# Substitutions in a minibinder against a ChrR-like cupin

The target was a ChrR-like cupin domain-containing protein from Rathayibacter.

Target sequence: MLNQSEHSVPVLFRTLANGGFGESALTFEPLTSDGRSGVEIHRLYTAAETGGSAAAVVRYLPGATAKTHRHTGHELIYVVSGELETEAGRHPAGSLLSLSPDSVHTPRSPLGCLALVVWEKAVQPL

Starting binder: GKESLASLFDELERATDERELRRAVREAFRFLFDAVKSFLKNRPSKHVFSPDDPDYSDVLDAAIAALEIILEVIIDFEERRRRRR

The two are predicted to dock like this:
């Protein structure tokens, strides 16, 4: 079980009351490769820095799309807010996706979403 | 390394600057990634977990809660860094 209250942690334990997650403090840059439209990224750490793993916060603006692309490594996607659509369906906030190597998907987000993405070995993040 | 969530949160609590915080966050994400993969080892056809999924476990629930907390720590740290002047 998670032990959240035993020590002084310099973090808020709840989402902001207005439904925001405070992401305005992050610095997003456009991610336009592979036909992406309306997709932005805030990199937390990169494979160049770690020798393999990477993590980022990805923001899909309402109506965002990307062309079909193949994953070459294992990745986790946690939908923080909004909704992410893939071939497996619609994934609202709270959804966790585990994408195996060589999987192919075409993400889109008509309503917009914010996602936390973690790559085990980030060889082709685009 | 095999670490408990309590141990990872102790490292987050002890972080005093950006470098220490990034290291603690990276180690926590690695632990959570490994935990999810270990959970899925016995459930090879299960790749998506929705908020009301009856098949989740205490391990997955704890991993998701930790992901949310870690993200909040990152945002709080970035917010304080932007406003320090």

All structures and binding effects here were computed rather than measured, so any of them may be mistaken.

## A65S+D76Y

Binder residues A65 and D76, both in the third helix, had no lasting contact with the target. The variant scored below the starting design, which remained the parent. Neither replacement found a partner, and binder I75 lost touch with target L26. The contacts offered no clear explanation.

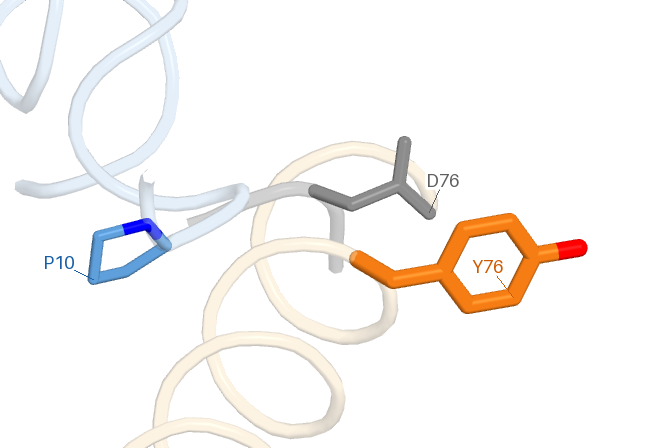
D76Y near target P10, with the old side chain in gray, the new one in orange and target residues in blue. The close-ups each come from a single predicted structure, whose polar contacts are dashed; the discussion ignores those that don't recur across predictions.

## V48I+I69E

V48, on the binder's strand, rested against target H91 and L97, while I69 in the third helix made no regular contact. The score was essentially unchanged, and the parent stayed. I48 kept the same partners and E69 gained none, suggesting that the strand site accepts either branched hydrophobic side chain.

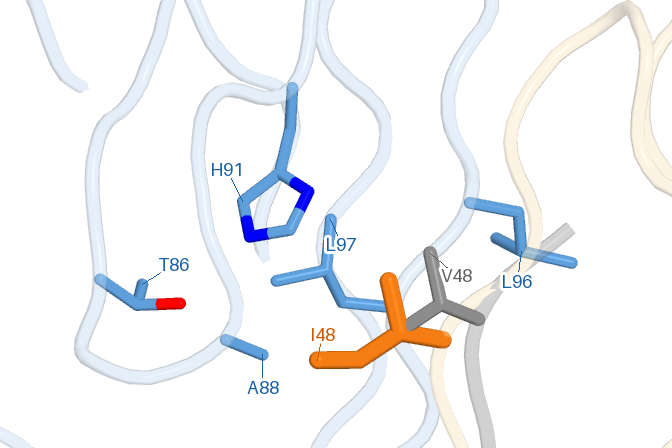
V48I among target T86, A88, H91, L96 and L97.

## F9L+P51K+E68D+I69V

Binder P51, in the loop after the strand, touched target G94, and E68 in the third helix both packed against and hydrogen-bonded to target Y78. F9 and I69 had no stable partners. This combination scored level with the parent and was set aside. K51 lost the G94 contact, but D68 preserved both interactions with Y78, so a shorter carboxylate apparently still reached the tyrosine.

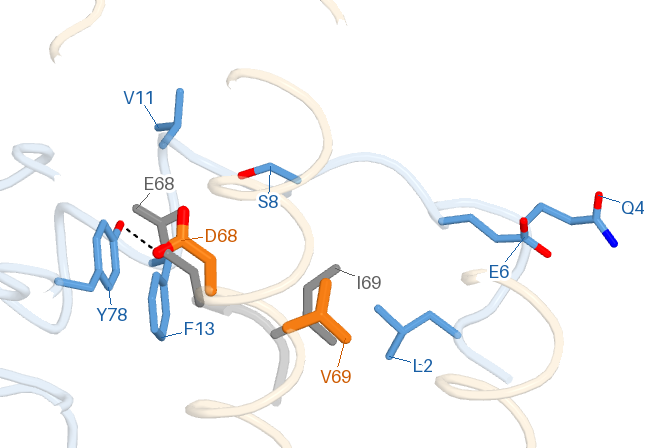
E68D and I69V with target residues including V11, F13 and Y78.

## P51R+I75V

Binder P51 lay against target G94, and I75 in the third helix covered target F21, G22 and L26. Predicted binding hardly moved, leaving the parent in place. R51 reached target F13 instead of G94, while V75 retained F21 and G22 but gave up L26. Neither original side chain appeared essential.

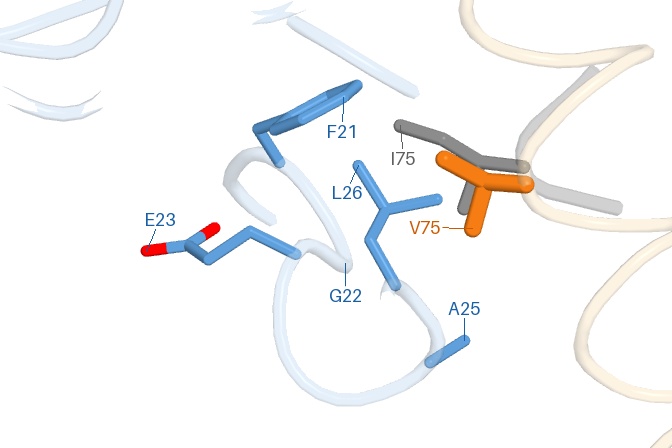
I75V beside target F21, G22, A25 and L26.

## F29L+I75V

F29, in the binder's second helix, spread across target L44, Y45, A55, L116 and V118. Binder I75 touched target F21, G22 and L26. The variant was superior by the score and became the parent.

L29 retained only V118, while V75 kept its predecessor's partners. Binder V25 now reached target L44, and binder K37 reached target H74. A smaller side chain at 29 may have let the helix settle differently. The earlier neutral result with I75V pointed toward F29L, although neither substitution was tried alone.

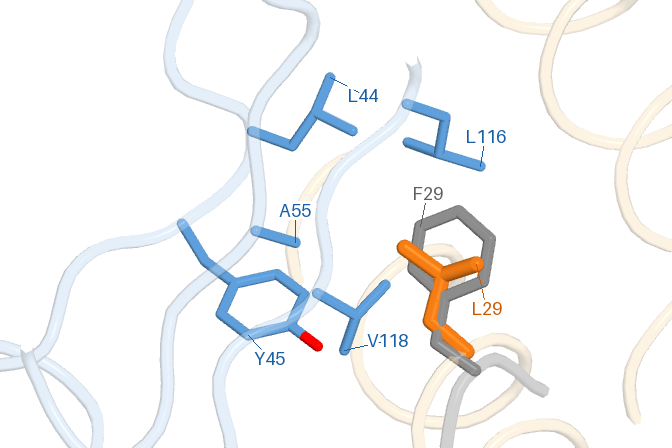
F29L against target L44, Y45, A55, L116 and V118.

## A6E+I64F

A6 in the binder's first helix made no lasting target contact, whereas I64 in the third leaned on target Y78. The result was a poorer predicted binder, and it was dropped. F64 added target L96, but binder L67 lost target L116 and binder R82 lost its hydrogen bond to the backbone of target A25. The larger ring may have nudged the third helix.

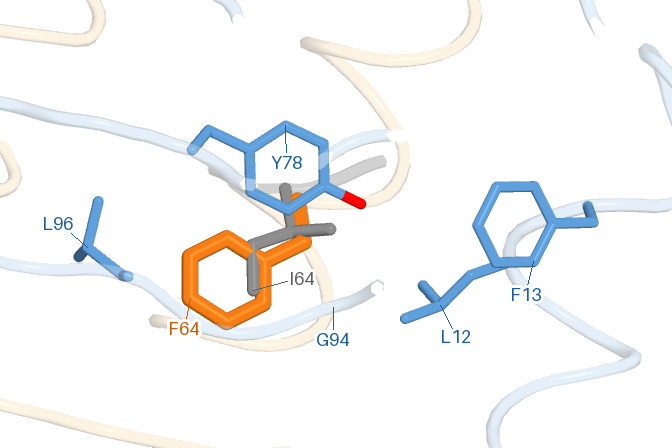
I64F near target F13, Y78, G94 and L96.

## F33M+I64F

F33, in the binder's second helix, contacted target H74, E75, L76, V118 and E120, and binder I64 contacted target Y78. The pair scored about the same as the parent and was not kept. M33 covered the same surface as the ring, so aromaticity seemed unnecessary there. F64 again added L96 while binder L67 lost target L116, a recurring trade that could have masked a benefit from methionine.

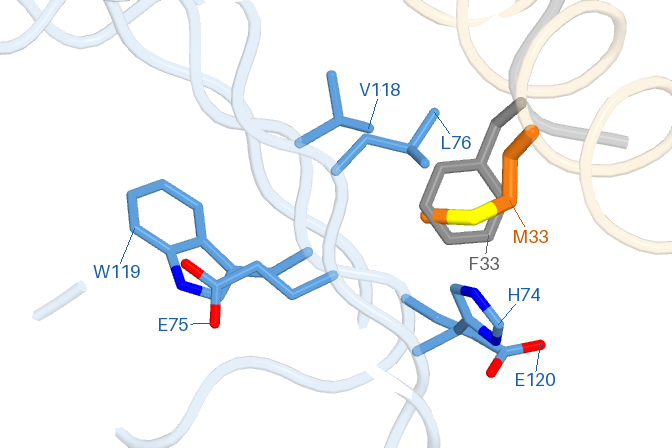
F33M with target H74, E75, L76, V118, W119 and E120.

## R22Y+H47N

Binder R22, in the second helix, touched target L44 and formed a salt bridge with target E49. H47, just before the binder's strand, hydrogen-bonded to the backbone of target S98. By the score this was a tie, so the parent stood. Y22 kept L44 without the salt bridge, which therefore looked dispensable. N47 preserved the backbone-to-backbone bond to S98, an interaction that needs no particular side chain.

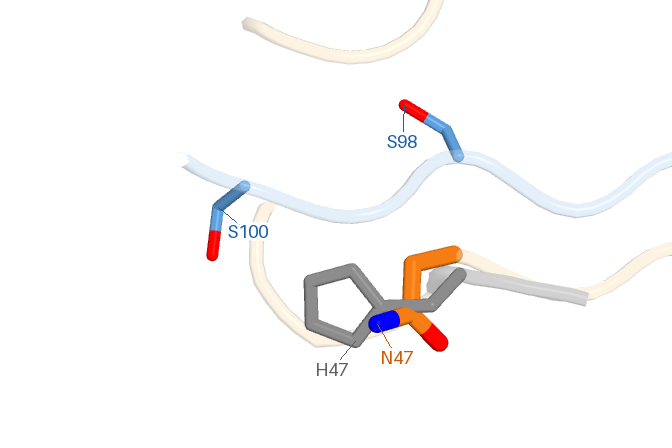
H47N next to target S98 and S100.

## F33M+P51K

Binder F33 occupied the patch around target L76 and V118, and binder P51 touched target G94. Together the substitutions gave a better predicted binder, and both were carried forward. M33 kept the ring's partners, K51 had no regular contact, and binder I64 gained target L96. A flexible methionine or a loop freed from proline might have eased the fit. Each had appeared earlier in a neutral combination, so neither could take sole credit.

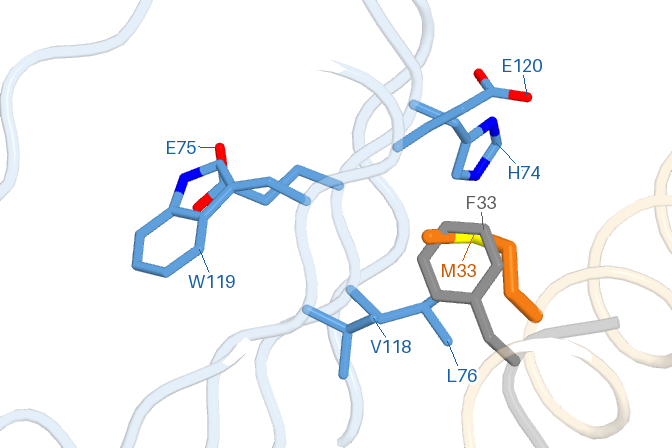
F33M in the patch formed by target H74, E75, L76, V118, W119 and E120.

## V36Y+S45D+I64D+D76Y

V36 in the binder's second helix touched target L76, and binder I64 touched target Y78 and L96. Binder S45 and D76 lacked stable partners. The variant scored far below the parent and was discarded. The binder shifted on the target, with Y36 adding L96, D64 losing it, and Y76 reaching target L12. A carboxylate on a hydrophobic surface and crowding at 36 were both plausible causes.

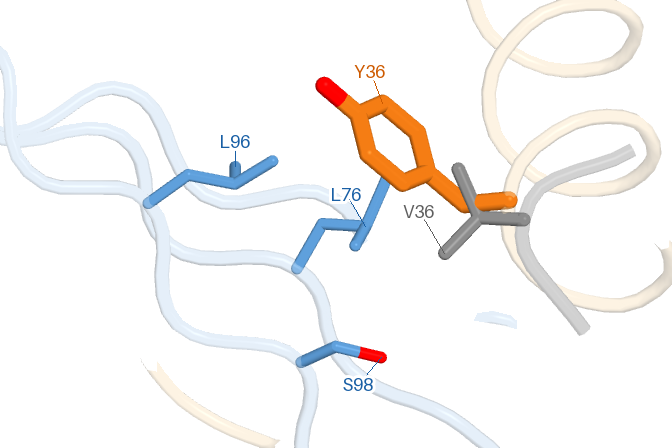
V36Y beside target L76, L96 and S98.

## R22K+L67K

Binder R22 paired with target E49, while L67 in the third helix lay on target Y78 and L116. This variant was far inferior by the score and went no further. K22 kept the salt bridge. K67 hydrogen-bonded to Y78 but lost L116, and as the binder moved, its I64 lost Y78 and L96 and its E68 lost the hydrogen bond to Y78. Burying a charge at 67 was the likelier problem, since position 22 had tolerated a more drastic change.

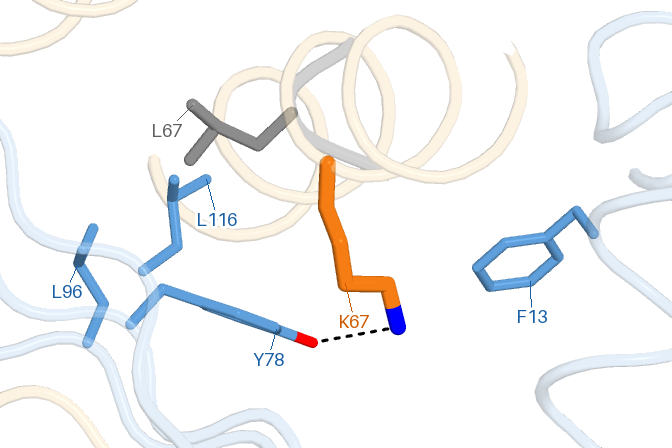
L67K among target F13, Y78, L96 and L116.

## E68R+R82I

Binder E68 touched target F13 and hydrogen-bonded to Y78. R82, late in the third helix, packed against target A25 and bonded to its backbone. The score held steady, and the parent was retained. R68 still bonded to Y78, and I82 touched A25 without a hydrogen bond. A tyrosine hydroxyl can donate or accept, which may explain why either charge worked at 68.

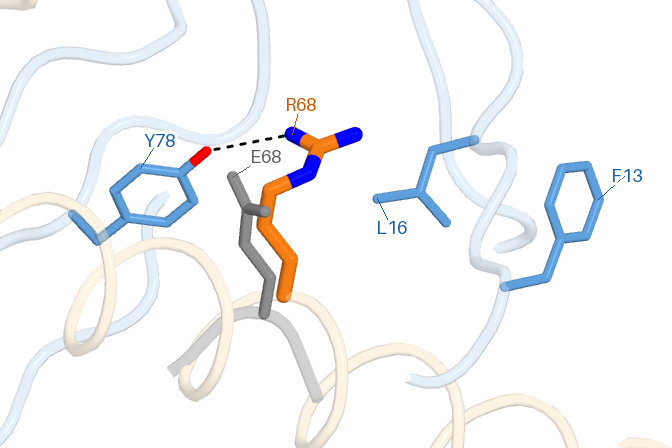
E68R near target F13, L16 and Y78.

## L71A+E78R

In the binder's third helix, L71 contacted target F21 and L116, and E78 lay along target A25 and L26. Predicted binding fell sharply, and the variant was rejected. A71 retained only F21, while R78 merely grazed A25, L26 and target H42. Shortening the leucine probably left a hydrophobic gap, though the looser fit at 78 could also have contributed.

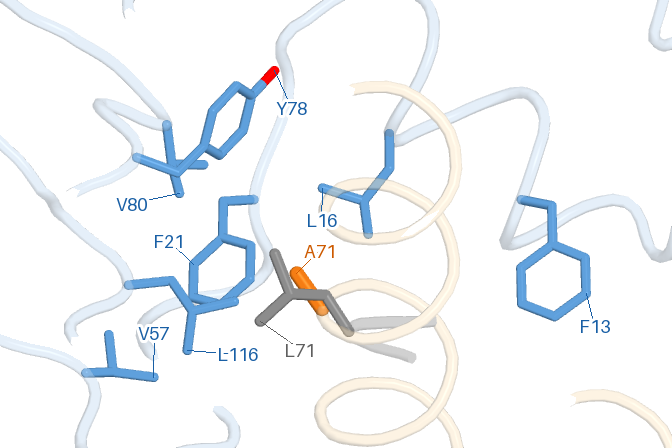
L71A with target residues including F21, V80 and L116.

## R26E+K46I+L67Y+E72L

Binder R26, in the second helix, rested on target Y45 and T50, and binder L67 on target Y78 and L116. Binder K46 and E72 only brushed target S98 and L12, respectively. The variant scored well below the parent, which stayed.

E26 kept its partners, I46 reached target L99, L72 reached target L16, and Y67 added target L96 and V118. These extra contacts did not reveal the cause. Tyrosine may have been too bulky at 67, or E26 may have been repelled by nearby target E49.

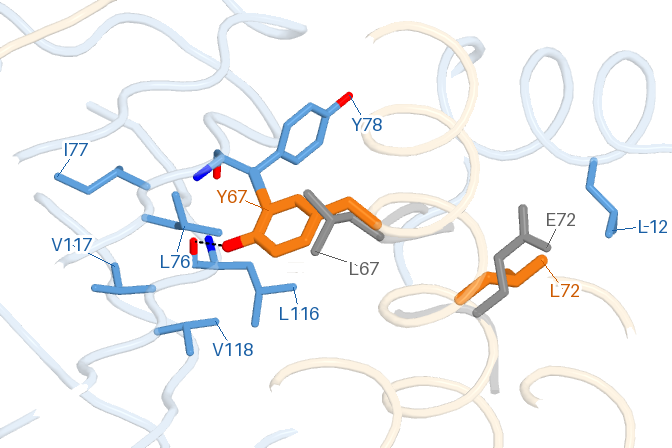
L67Y and E72L with target residues including L12, Y78, L116 and V118.

## L29F+S45A+E72P+E78D

Binder L29 touched target Y45 and V118, and binder E78 touched target A25 and L26. On the binder, E72 skimmed target L12 and S45 had no partner. This was a much poorer predicted binder and was not adopted. F29 recovered its original broad footprint, A45 stayed unengaged, P72 met L12, and D78 made only glancing contact. Proline cannot donate a helical backbone hydrogen bond, making E72P a suspect alongside the changes at 29 and 78.

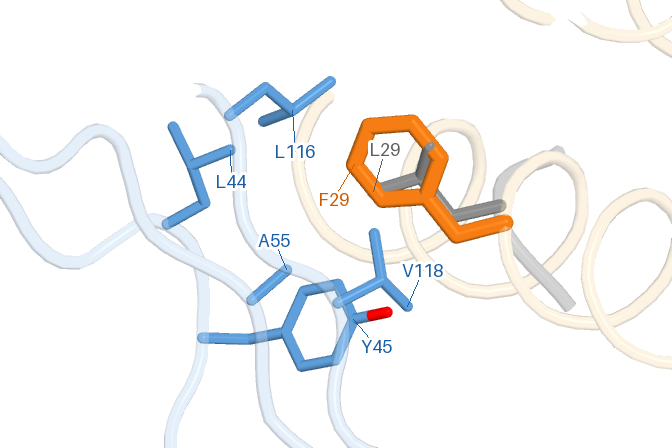
L29F facing target L44, Y45, A55, L116 and V118.

## L29Q+E72S

Binder L29 sat against target Y45 and V118, with binder E72 just reaching target L12. The pair proved far inferior by the score, leaving the parent unchanged. Q29 kept its partners and added hydrogen bonds to Y45 and the backbone of target W119, while S72 touched L12. Those bonds may not have repaid the cost of stripping water from an amide, and serine may also have weakened the helix.

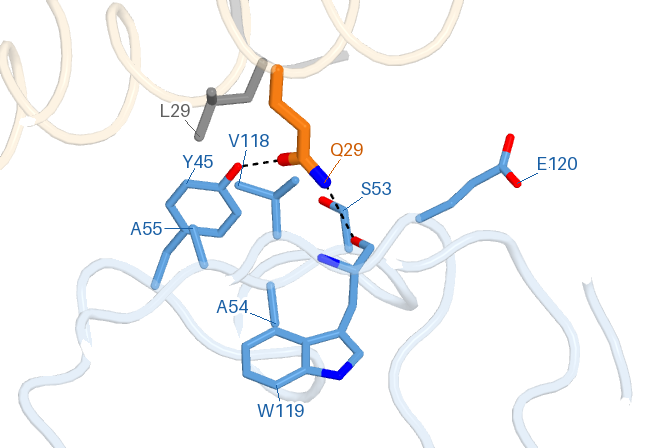
L29Q among target residues including Y45, V118 and W119.

## F9L+D10R+S50H+E72Q

F9 and D10 in the binder's first helix and S50 on its strand had no lasting target contacts, and binder E72 scarcely met target L12. The variant scored above the parent and replaced it, with all its substitutions kept.

H50 hydrogen-bonded to the backbone of target A93 and packed against G94 and S95. Binder K51 gained a backbone-to-backbone bond with G94, while L9, R10 and Q72 had no stable partners. Longer pairing along the target's strand edge was the most visible explanation, but S50H was never isolated.

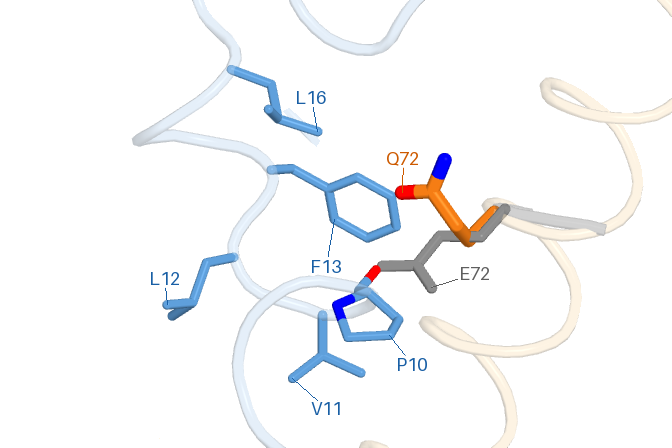
E72Q near target P10, V11, L12, F13 and L16.

## A6E+E68D

Binder A6 had no target partner, while binder E68 touched target V11, F13 and Y78 and hydrogen-bonded to the tyrosine. The variant scored on a par with the parent and was not taken forward. E6 stayed unengaged, and D68 exchanged V11 for target L12 while keeping F13 and the Y78 bond. Side-chain length again seemed to matter little at 68.

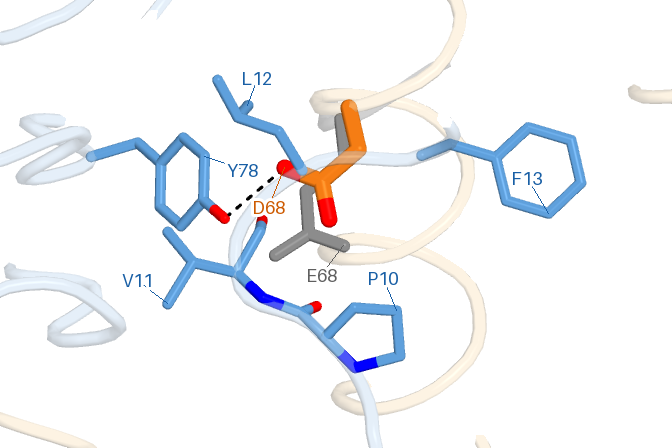
E68D beside target V11, L12, F13 and Y78.

## V36K+K51R+V75E+R82M

On the binder, V36 touched target L76, K51 bonded to the backbone of target G94, V75 touched target G22, and R82 touched target A25. The variant scored far below the parent and was dropped. No reliable binding arrangement emerged, so its contacts could not be read. Charging the hydrophobic positions 36 and 75 was the likeliest cause, as arginine at 51 and a nonpolar residue at 82 had been tolerated earlier.

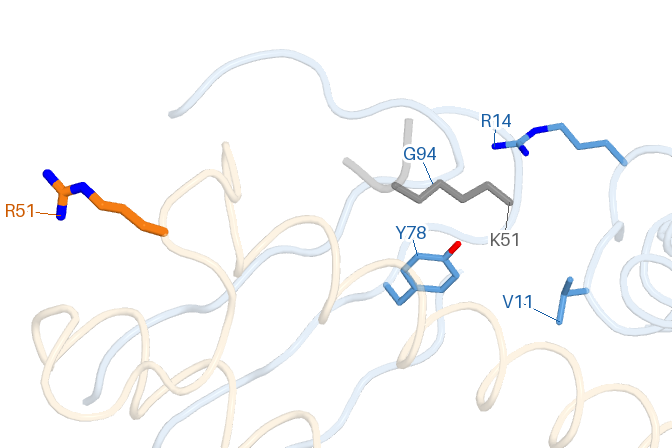
K51R overlaid on the parent's pose, with target V11, R14, Y78 and G94.

## The final design and what the predictions favor

The best design carried F9L+D10R+F29L+F33M+S50H+P51K+E72Q+I75V. It scored far above the starting binder, with a confidently predicted interface.

Final sequence: GKESLASLLRELERATDERELRRAVREALRFLMDAVKSFLKNRPSKHVFHKDDPDYSDVLDAAIAALEIILQVIVDFEERRRRRR

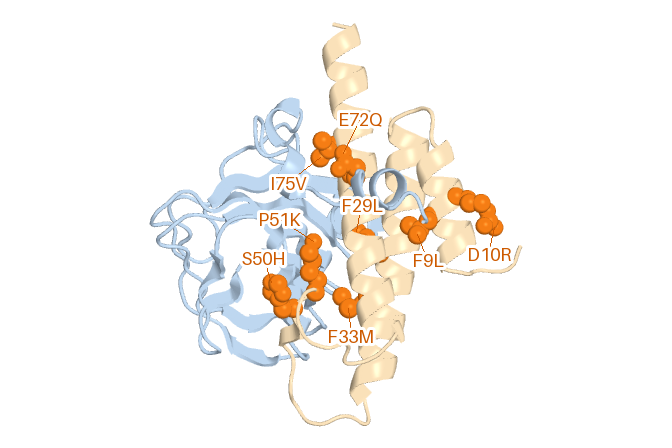
The whole final complex, with the target in pale blue, the binder in pale orange and the substituted side chains as orange spheres.

The predictions favored moderately sized hydrophobic side chains on both contacting helices. In the second helix, these were binder L29, M33 and V36, covering target Y45, V118 and L76. In the third, binder I64, L67 and L71 lay on the surface around target Y78, L96, L116 and V80, with V75 against target G22.

They also favored backbone pairing between binder residues 47 to 51 and target G94, L96 and S98, with a branched hydrophobic residue at 48 and probably histidine at 50. Binder position 68 kept its hydrogen bond to target Y78 as glutamate, aspartate or arginine, and positions 22 and 82 were forgiving.

The features to avoid came from combined substitutions and so remained inferences: charge at binder 36, 64, 67 or 75, a polar residue at 29, alanine at 71, tyrosine at 36 or 67, proline within the third helix, and possibly replacing E78. Extra contacts alone did not make a better predicted binder.